Editing a nanobody against thiamine diphosphokinase, one candidate at a time

The target is thiamine diphosphokinase from unclassified Actinomycetes, possibly one domain of it.

Target sequence: MTCHVLIFSGGPIPRSLPEFDVDFVVAADHGADHAVENGYQVDVLVGDLDSVTQAGRNSAKKVVQHPVDKDVTDLELALEESSKLGATQVTVVGTFQGRVDHSFNNLLVLVNEQWAHMSLSMVVDDSHVWIVHNSLEVVVPGGAQVSLLPVGNEVAGVTTTGLQWPLSDESLLLGEGRGMSNRSIAENVSISIRSGVLLVFISQPE

Starting nanobody, numbered like the target sequentially from its first residue: QVQLVESGGGLVQVGGSLRLSCVVSGSIDDLKRMGWYRQAPGKRREMVADISRKGKADYAGSVKGRFTISRDNAKKTSYLQMNNVKPEDTGVYYCRLFTLDEYWGQGTQVTVSS

This is the structural model for those sequences.
């Protein structure tokens, strides 16, 4: 059964947000205000609710309030609620807040194997970022920029189709730039890995 | 108050075709995913097909290639076209809305005879 959740995580929203085909909207704190501003009905609102407006709070069908000094991030709370809703796919927006440490931590939260039962991606500015544990097949704009970033020491067995510089059962190592700035040459791009976690950044051509 | 009414069930011969409809009425502003489930006697209710608001369909493996789900958003209606039916397709077919609260129709009987 397919269930697609869109998470509004509280940070700034991309200027040109695509219209997602989603079953539920989950918002964290101020993310509810962003969801309403972009024409979305909020299904579940999570967080301590100290930064959300009354209008945003009133828009949610269900509110799950958490303590201010909790040990988990708002994004983790939203992912938990998404999992409870039966999400098979989650798209996250509003993950970058200007502070580098928070923005980077949000990315690392998505990589946690705890969430590997859901197909996770995020949209940041003009980039769509997929977290790949096994494989990805995606329709891309002509000439799209595609960057492959390993998480952890090694991502093994990387095999791609539809890229200018294809990989065939190859490794990508942490700290090496080998997977950066590839380009689509086909409408469909596929990427598979044997082990590790791969971040796949897809953005419009310059 | 949301209501789901299935129609189009009945008797159909093996290899034949049948079209089910589900009409949603009541106060619901934004119909998202709609689905069809079925239950044979002595079995659990199982997913048959569902369709997203924008028309992306998913199917159970047992019906893929034989059944087609579609929707008309203006009429708040979901359709299940059942082709090349088999005896195992016999059961009560239920319409469902995928919301925080579950909404189900009352069901329509489909009986496949040889």
């Amino acid at each position: 059964m397919t269930c697609h959740v869109l998470i509004f995580s509280g940070g700034p929203i991309p200027r040109s947000l695509p219209e997602f085909d989603v079953d539920f909207v989950v918002a964290a704190d101020h993310g509810a205000d962003h969801a309403v501003e972009n024409g979305y009905q909020v299904d579940v609102l999570v967080g301590d609710l100290d930064s959300v407006t009354q209008a945003g709070r009133n828009s949610a069908k269900k509110v799950v309030q958490h303590p201010v000094d909790k040990d988990v991030t708002d994004l983790e709370l939203a992912l938990e609620e998404s999992s409870k809703l039966g999400a098979t796919q989650v798209t996250v927006v509003g993950t970058f807040q200007g502070r580098v440490d928070h923005s980077f931590n949000n990315l690392l939260v998505l990589v946690n194997e705890q969430w590997a039962h859901m197909s996770l991606s995020m949209v940041v500015d003009d980039s769509h970022v997929w977290i790949v544990h096994n494989s990805l097949e995606v329709v891309v704009p002509g000439g799209a920029q595609v960057s492959l970033l390993p998480v952890g020491n090694e991502v093994a067995g990387v095999t791609t189709t539809g890229l200018q510089w294809p990989l065939s059962d190859e490794s990508l190592l942490l700290g090496e730039g080998r997977g950066m700035s590839n380009r689509s040459i086909a409408e469909n791009v596929s990427i598979s890995i044997r082990s590790g976690v791969l971040l796949v950044f897809i953005s419009q051509p310059e | 108050q949301v209501q789901l009414v299935e129609s189009g069930g009945g008797l159909v011969q093996v290899g034949g075709s049948l079209r089910l409809s589900c009409v949603v009425s009541g106060s619901i502003d934004d119909l998202k995913r709609m689905g069809w489930y079925r239950q044979a006697p002595g079995k659990r209710r199982e997913m048959v097909a569902d369709i997203s608001r924008k028309g992306k369909a998913d199917y159970a493996g047992s019906v893929k290639g034989r059944f087609t789900i579609s929707r008309d958003n203006a009429k708040k209606t979901s359709y299940l076209q059942m082709n090349n039916v088999k005896p195992e397709d016999t059961g009560v077919y239920y319409c469902r809305l995928f919301t925080l609260d579950e909404y189900w129709g009352q069901g329509t009987q489909v009986t496949v005879s040889s």

Everything below, structures and binding changes alike, comes from a computational model judging predicted interfaces; nothing has been measured.

The first candidate carries R53N and K54Y, neighbors in CDR2. If the pair is tested, it should come out far behind the running best, which for now is the starting design. In that design, K54 is predicted to form a salt bridge with target E19, its side chain also hydrogen-bonds to E19's backbone, and its own backbone bonds to D21. R53 only grazes D21. For the edited pair the model settles on no clear placement. Both edits remove positive charge facing acidic target residues, a likely reason for the loss, though the two effects cannot be separated. The starting design stays.

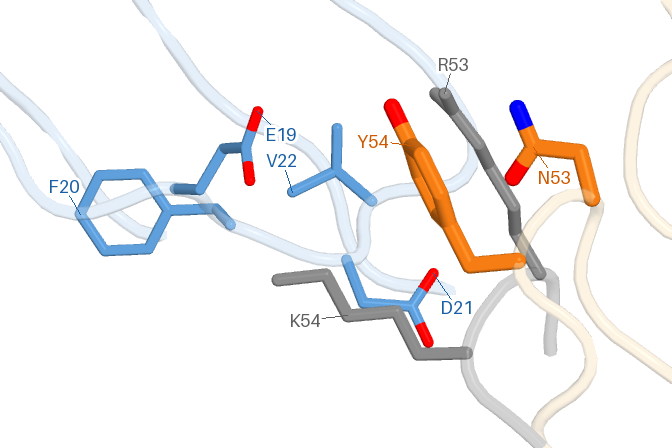
R53N and K54Y near target residues E19, F20, D21 and V22, with the old side chains in gray, the new ones in orange and the target's residues in blue. Here and below, any dashes link polar atoms that lie close in one sampled model; the description keeps to bonds found in a majority of the models.

The next candidate pairs D58A in CDR2 with L100E in CDR3. The predicted outcome of D58A with L100E is a large loss of binding to the target. D58 had hydrogen-bonded to target T2, and L100 had packed against F24, D43 and K61. The edited interface is not resolved with any confidence. Alanine's side chain cannot hydrogen-bond, and glutamate swaps a greasy contact for a negative charge near D43, so either edit could plausibly hurt. The starting design is kept.

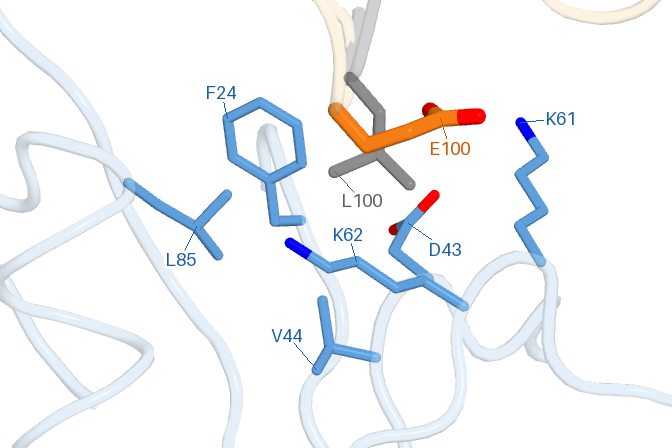
L100E beside target residues F24, D43, V44, K61, K62 and L85.

Now R33T in CDR1 and S52T in CDR2 are made together on the starting design. Logged R33T with S52T. Predicted affinity for the target: much worsened. R33 had packed on T2 and D23, formed a salt bridge with D23 and hydrogen-bonded to the backbone of T2; S52 had hydrogen-bonded to D21. The model offers no dependable pose for the replacements. Threonine at 33 has no charge to offer D23, which probably matters. Threonine at 52 keeps the hydroxyl and adds only a little bulk, but its share of the loss is unknown. Neither edit is carried forward.

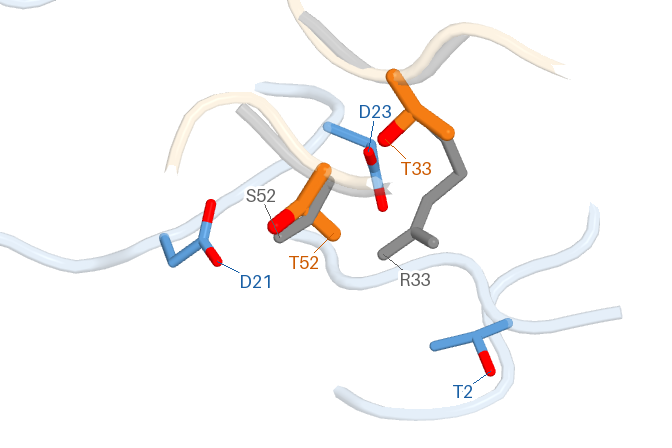
R33T and S52T laid onto the earlier design's pose, with target residues T2, D21 and D23.

A single edit follows in CDR3: T99V. Assuming the binder acquires T99V, the complex with the target is predicted to be far less stable. T99 made only a glancing contact with target F24, and the edited loop has no reliable predicted position. Valine is close to threonine in size but lacks the hydroxyl. Little was visibly at stake in the contacts, so they do not explain so large a drop. The starting design remains the one to beat.

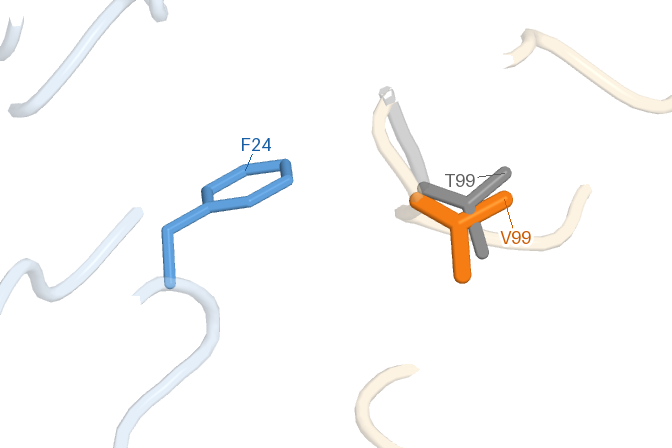
T99V next to target residue F24.

One position earlier in the same loop, the edit is F98L. The F98L mutant should, by prediction, bind the target more avidly than the running best. F98 had packed only on M1 of the target; L98 packs on M1, C3, D23 and F24. Nearby, the K32 side chain gains a hydrogen bond to the backbone of D23, and R33 now packs on M1 as well. There are costs: K32 sits close to the like charge of K61, and the K54 side chain loses its bond to the backbone of E19. A plausible reading is that the smaller, nonaromatic side chain fits better among these residues. F98L is carried forward, and this design becomes the running best.

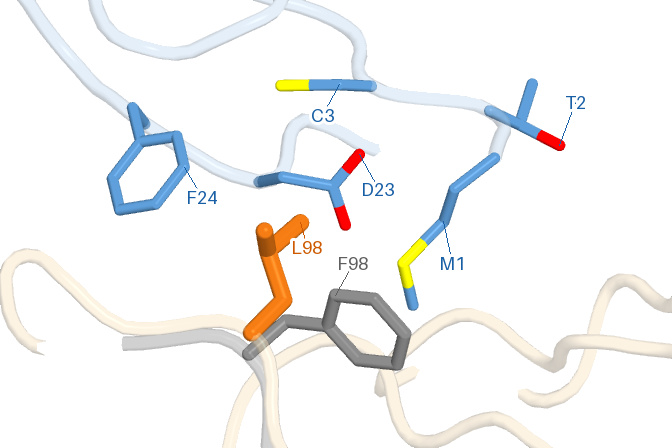
F98L with target residues M1, T2, C3, D23 and F24.

On that new background, D30Y in CDR1 is combined with L98I. The effect of D30Y with L98I on predicted binding is strongly detrimental. D30 had formed a salt bridge with target K61, whereas Y30 packs on Q41. I98 keeps only M1 of the four residues L98 had touched. K54 regains its side-chain bond to the backbone of E19 and a backbone bond to D21, and L100 adds packing on V44. Against that, R33 and Y37 lose their packing on M1, and D50 loses a hydrogen bond to the backbone of T2. Tyrosine cannot replace the negative charge that faced K61, one likely cost, but this pair does not say which edit did more. The F98L design stays.

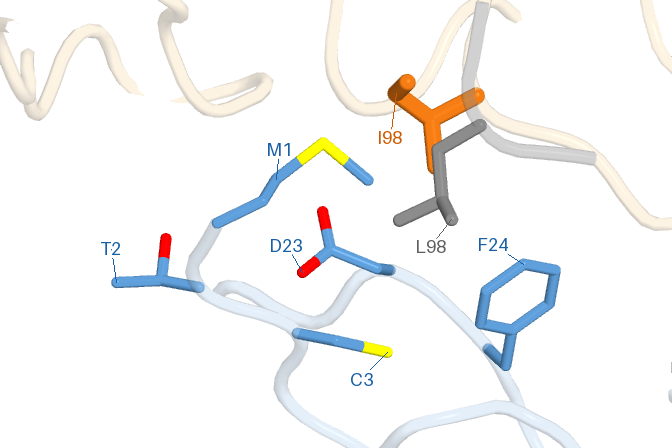
L98I, as made alongside D30Y, with target residues M1, T2, C3, D23 and F24.

Position 99 returns with a different residue, T99N. If T99N is tested, the prediction is that it should come out far behind the running best. N99 brushes F24 just as lightly as T99 did. The visible changes lie at its neighbors: R33 and D50 lose packing on M1, and L98 loses its contact with D23. Asparagine is larger than threonine and may disturb the loop, but these modest shifts do not fully account for the size of the loss. The running best is unchanged.

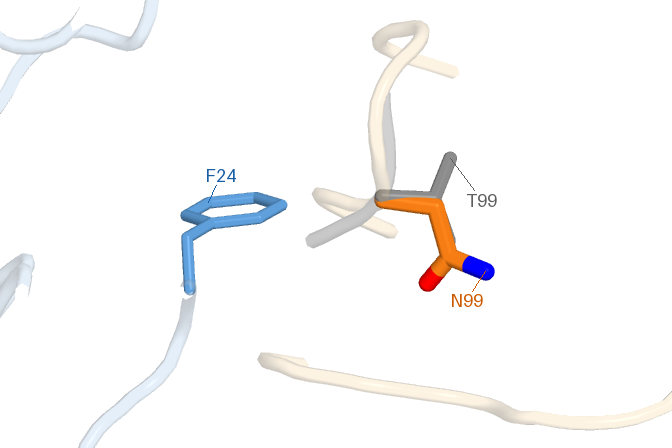
T99N next to target residue F24.

The next candidate carries R33G and L98K. The predicted outcome of R33G with L98K is a loss of binding to the target, plain rather than large. G33 keeps only a faint contact with D23. K98 takes over part of the lost role, forming a salt bridge with D23 and a side-chain hydrogen bond to the backbone of T2, but it gives up the packing L98 had on M1, C3, D23 and F24. M47 gains packing on M1, while K32 loses its packing on D23, D50 its packing on M1, and D58 its bond to T2. It seems that moving the positive charge to 98 does not repay the lost packing. The F98L design is retained.

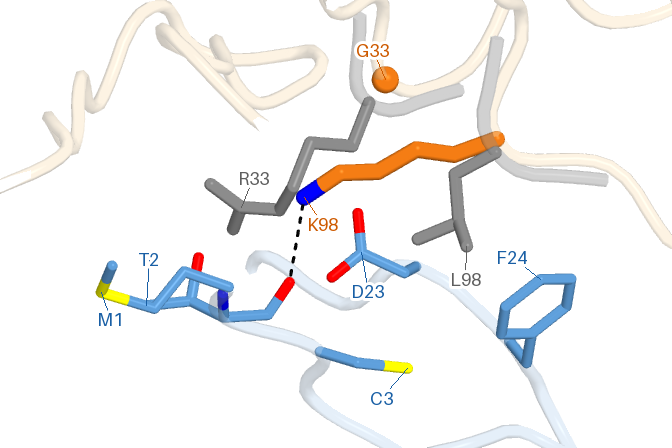
R33G and L98K with target residues M1, T2, C3, D23 and F24.

Now L98I is made alone. Logged L98I. Predicted affinity for the target: much worsened. Where L98 packed on four target residues, I98 packs only on F24. R33 and R96 also lose their packing on M1. K32 no longer sits near the like charge of K61, which should help if anything, yet it does not rescue the candidate. Leucine and isoleucine are equally greasy and equal in size, so the difference is probably one of shape: isoleucine branches closer to the backbone. This also shows that L98I is enough by itself to cause a large predicted loss, without D30Y. L98 is kept.

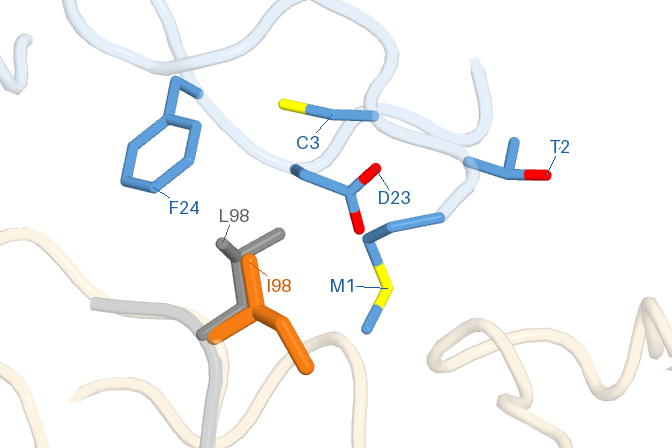
L98I, made alone, with target residues M1, T2, C3, D23 and F24.

In CDR1, R33K exchanges one positive residue for another. Assuming the binder acquires R33K, the complex with the target is predicted to be less stable. K33 keeps everything listed for R33: the packing on M1, T2 and D23, the salt bridge with D23 and the bond to the backbone of T2. It even adds a hydrogen bond to T2 itself. Y37 gains a side-chain bond to the backbone of M1, and M47 packs on M1. The one listed loss is the D58 bond to T2. On balance the contacts do not explain the result; they show only that a positive charge at 33 is not the whole story. R33 remains.

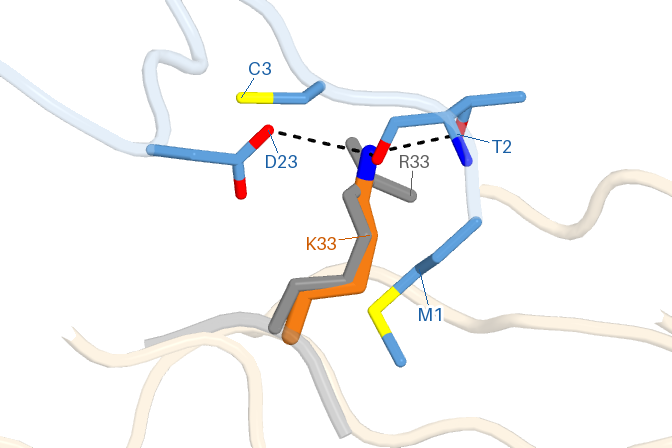
R33K with target residues M1, T2, C3 and D23.

Two CDR2 edits come next, S52K and K56H. The double mutant should, by prediction, bind the target far less avidly than the running best. S52 had hydrogen-bonded to D21, and K56 had just touched the same residue. No trustworthy interface emerges for the edited version. Lysine at 52 would bring a positive charge toward an acidic residue, so charge is an unlikely culprit there; its much greater length may be. The part played by K56H cannot be told. Both edits are dropped.

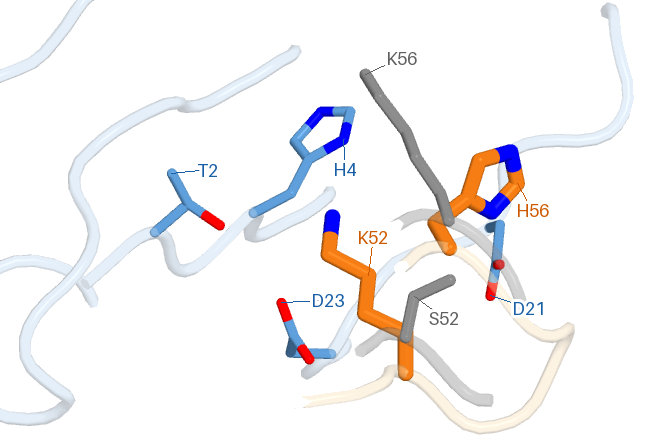
S52K and K56H with target residues T2, H4, D21 and D23.

R33V and R53Q are then made together. The effect of R33V with R53Q on predicted binding is strongly detrimental. R33 had its salt bridge, packing and backbone bond around T2 and D23, plus packing on M1, while R53 lay loosely near D21. The predicted pose falls apart. Both edits discard a positive charge beside an aspartate, and the one at 33 gives up far more listed contact, though the pair does not prove which edit matters more. The running best stands.

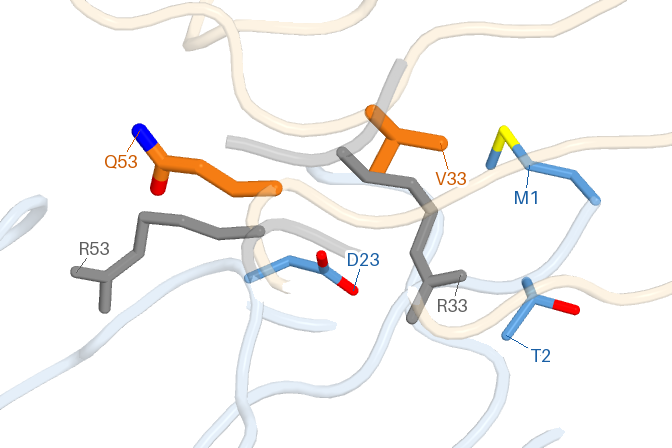
R33V and R53Q with target residues M1, T2 and D23.

Position 52 is then tested alone, with S52V. If S52V is tested, it should, on this prediction, come out far behind the running best. S52 had a single listed contact, its hydrogen bond to D21, and the model finds no convincing arrangement for V52. Valine's side chain cannot hydrogen-bond and is bulkier than serine's; either could be the reason. S52 is kept.

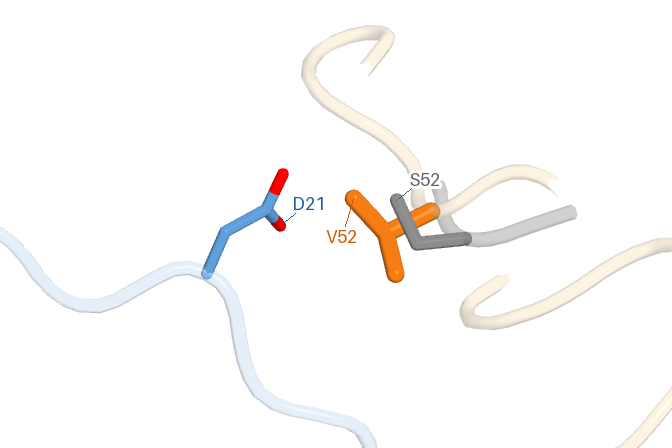
S52V beside target residue D21.

Two leucines in CDR3 change together in L98I and L100V. The predicted outcome of L98I with L100V is a large loss of binding to the target. L98 had packed on M1, C3, D23 and F24, and L100 on F24, D43 and K61; the edited loop cannot be placed with confidence. Since L98I alone already brought a large predicted loss, this result says little about L100V, though valine is shorter and may reach less. Both leucines stay.

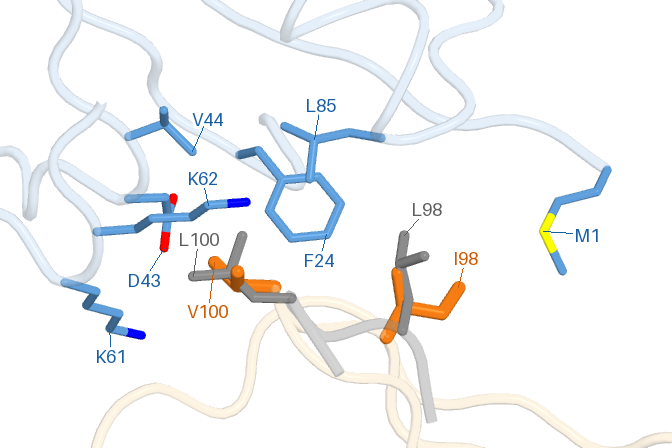
L98I and L100V with target residues M1, F24, D43, V44, K61, K62 and L85.

The last candidate carries K32R in CDR1 and D58N in CDR2. Logged K32R with D58N. Predicted affinity for the target: improved. R32 keeps the salt bridge with D43 and the side-chain bond to the backbone of D23, and it still sits near the like charge of K61, but it loses packing on D23 and F24. N58 keeps the hydrogen bond to T2 and loses packing on it. Elsewhere, Y37 gains a side-chain bond to the backbone of M1, and D50 packs on T2. Both edits preserve the main polar contacts, which may be why they are tolerated; the gain belongs to the pair, not to either one. Both are carried forward.

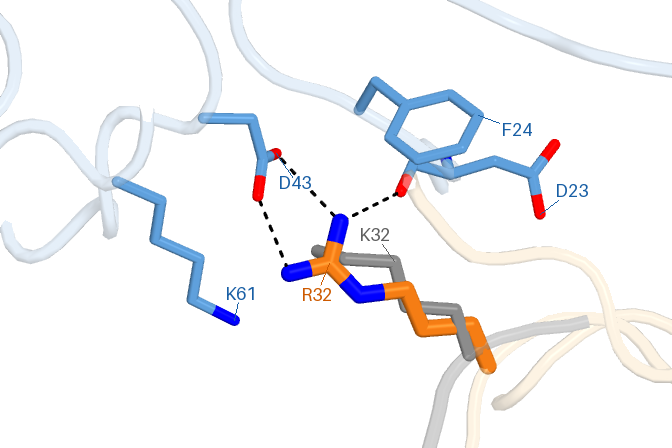
K32R with target residues D23, F24, D43 and K61.

This last candidate is the overall best, differing from the start by F98L, K32R and D58N, and it is predicted to bind far better than the starting design.

Final sequence: QVQLVESGGGLVQVGGSLRLSCVVSGSIDDLRRMGWYRQAPGKRREMVADISRKGKANYAGSVKGRFTISRDNAKKTSYLQMNNVKPEDTGVYYCRLLTLDEYWGQGTQVTVSS

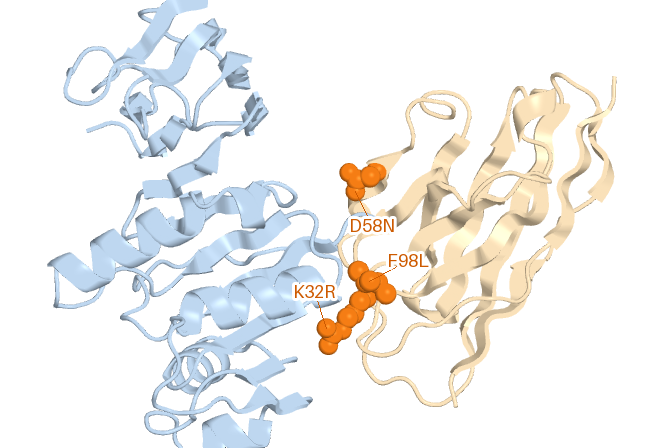
The whole final complex, with the target in pale blue, the binder in pale orange and the side chains that differ from the start as orange spheres.

What the predictions favor for this target is positive charge facing its acidic residues and a well-shaped greasy contact beside them. At binder position 33, arginine is preferred: it meets D23 and T2, and even lysine is predicted to be worse. At 32, a positive residue suits D43, with arginine in the best design. K54 pairs with E19, and replacing it failed, though only together with R53N. Position 52 appears to want a small side chain that can hydrogen-bond to D21; threonine, lysine and valine all appeared in candidates with large predicted losses, but only valine was tried alone. Position 58 favors a residue that can hydrogen-bond to T2, such as aspartate or asparagine. In CDR3, leucine at 98 is favored over phenylalanine and isoleucine for packing around M1, C3, D23 and F24. Leucine at 100 is best left in place, with the caution that it was never changed alone. Threonine at 99 also looks worth keeping, for reasons the contacts do not reveal. The things to avoid are losing positive charge near D21 and D23, adding bulk at 52, and assuming that a similar residue will fill the same space.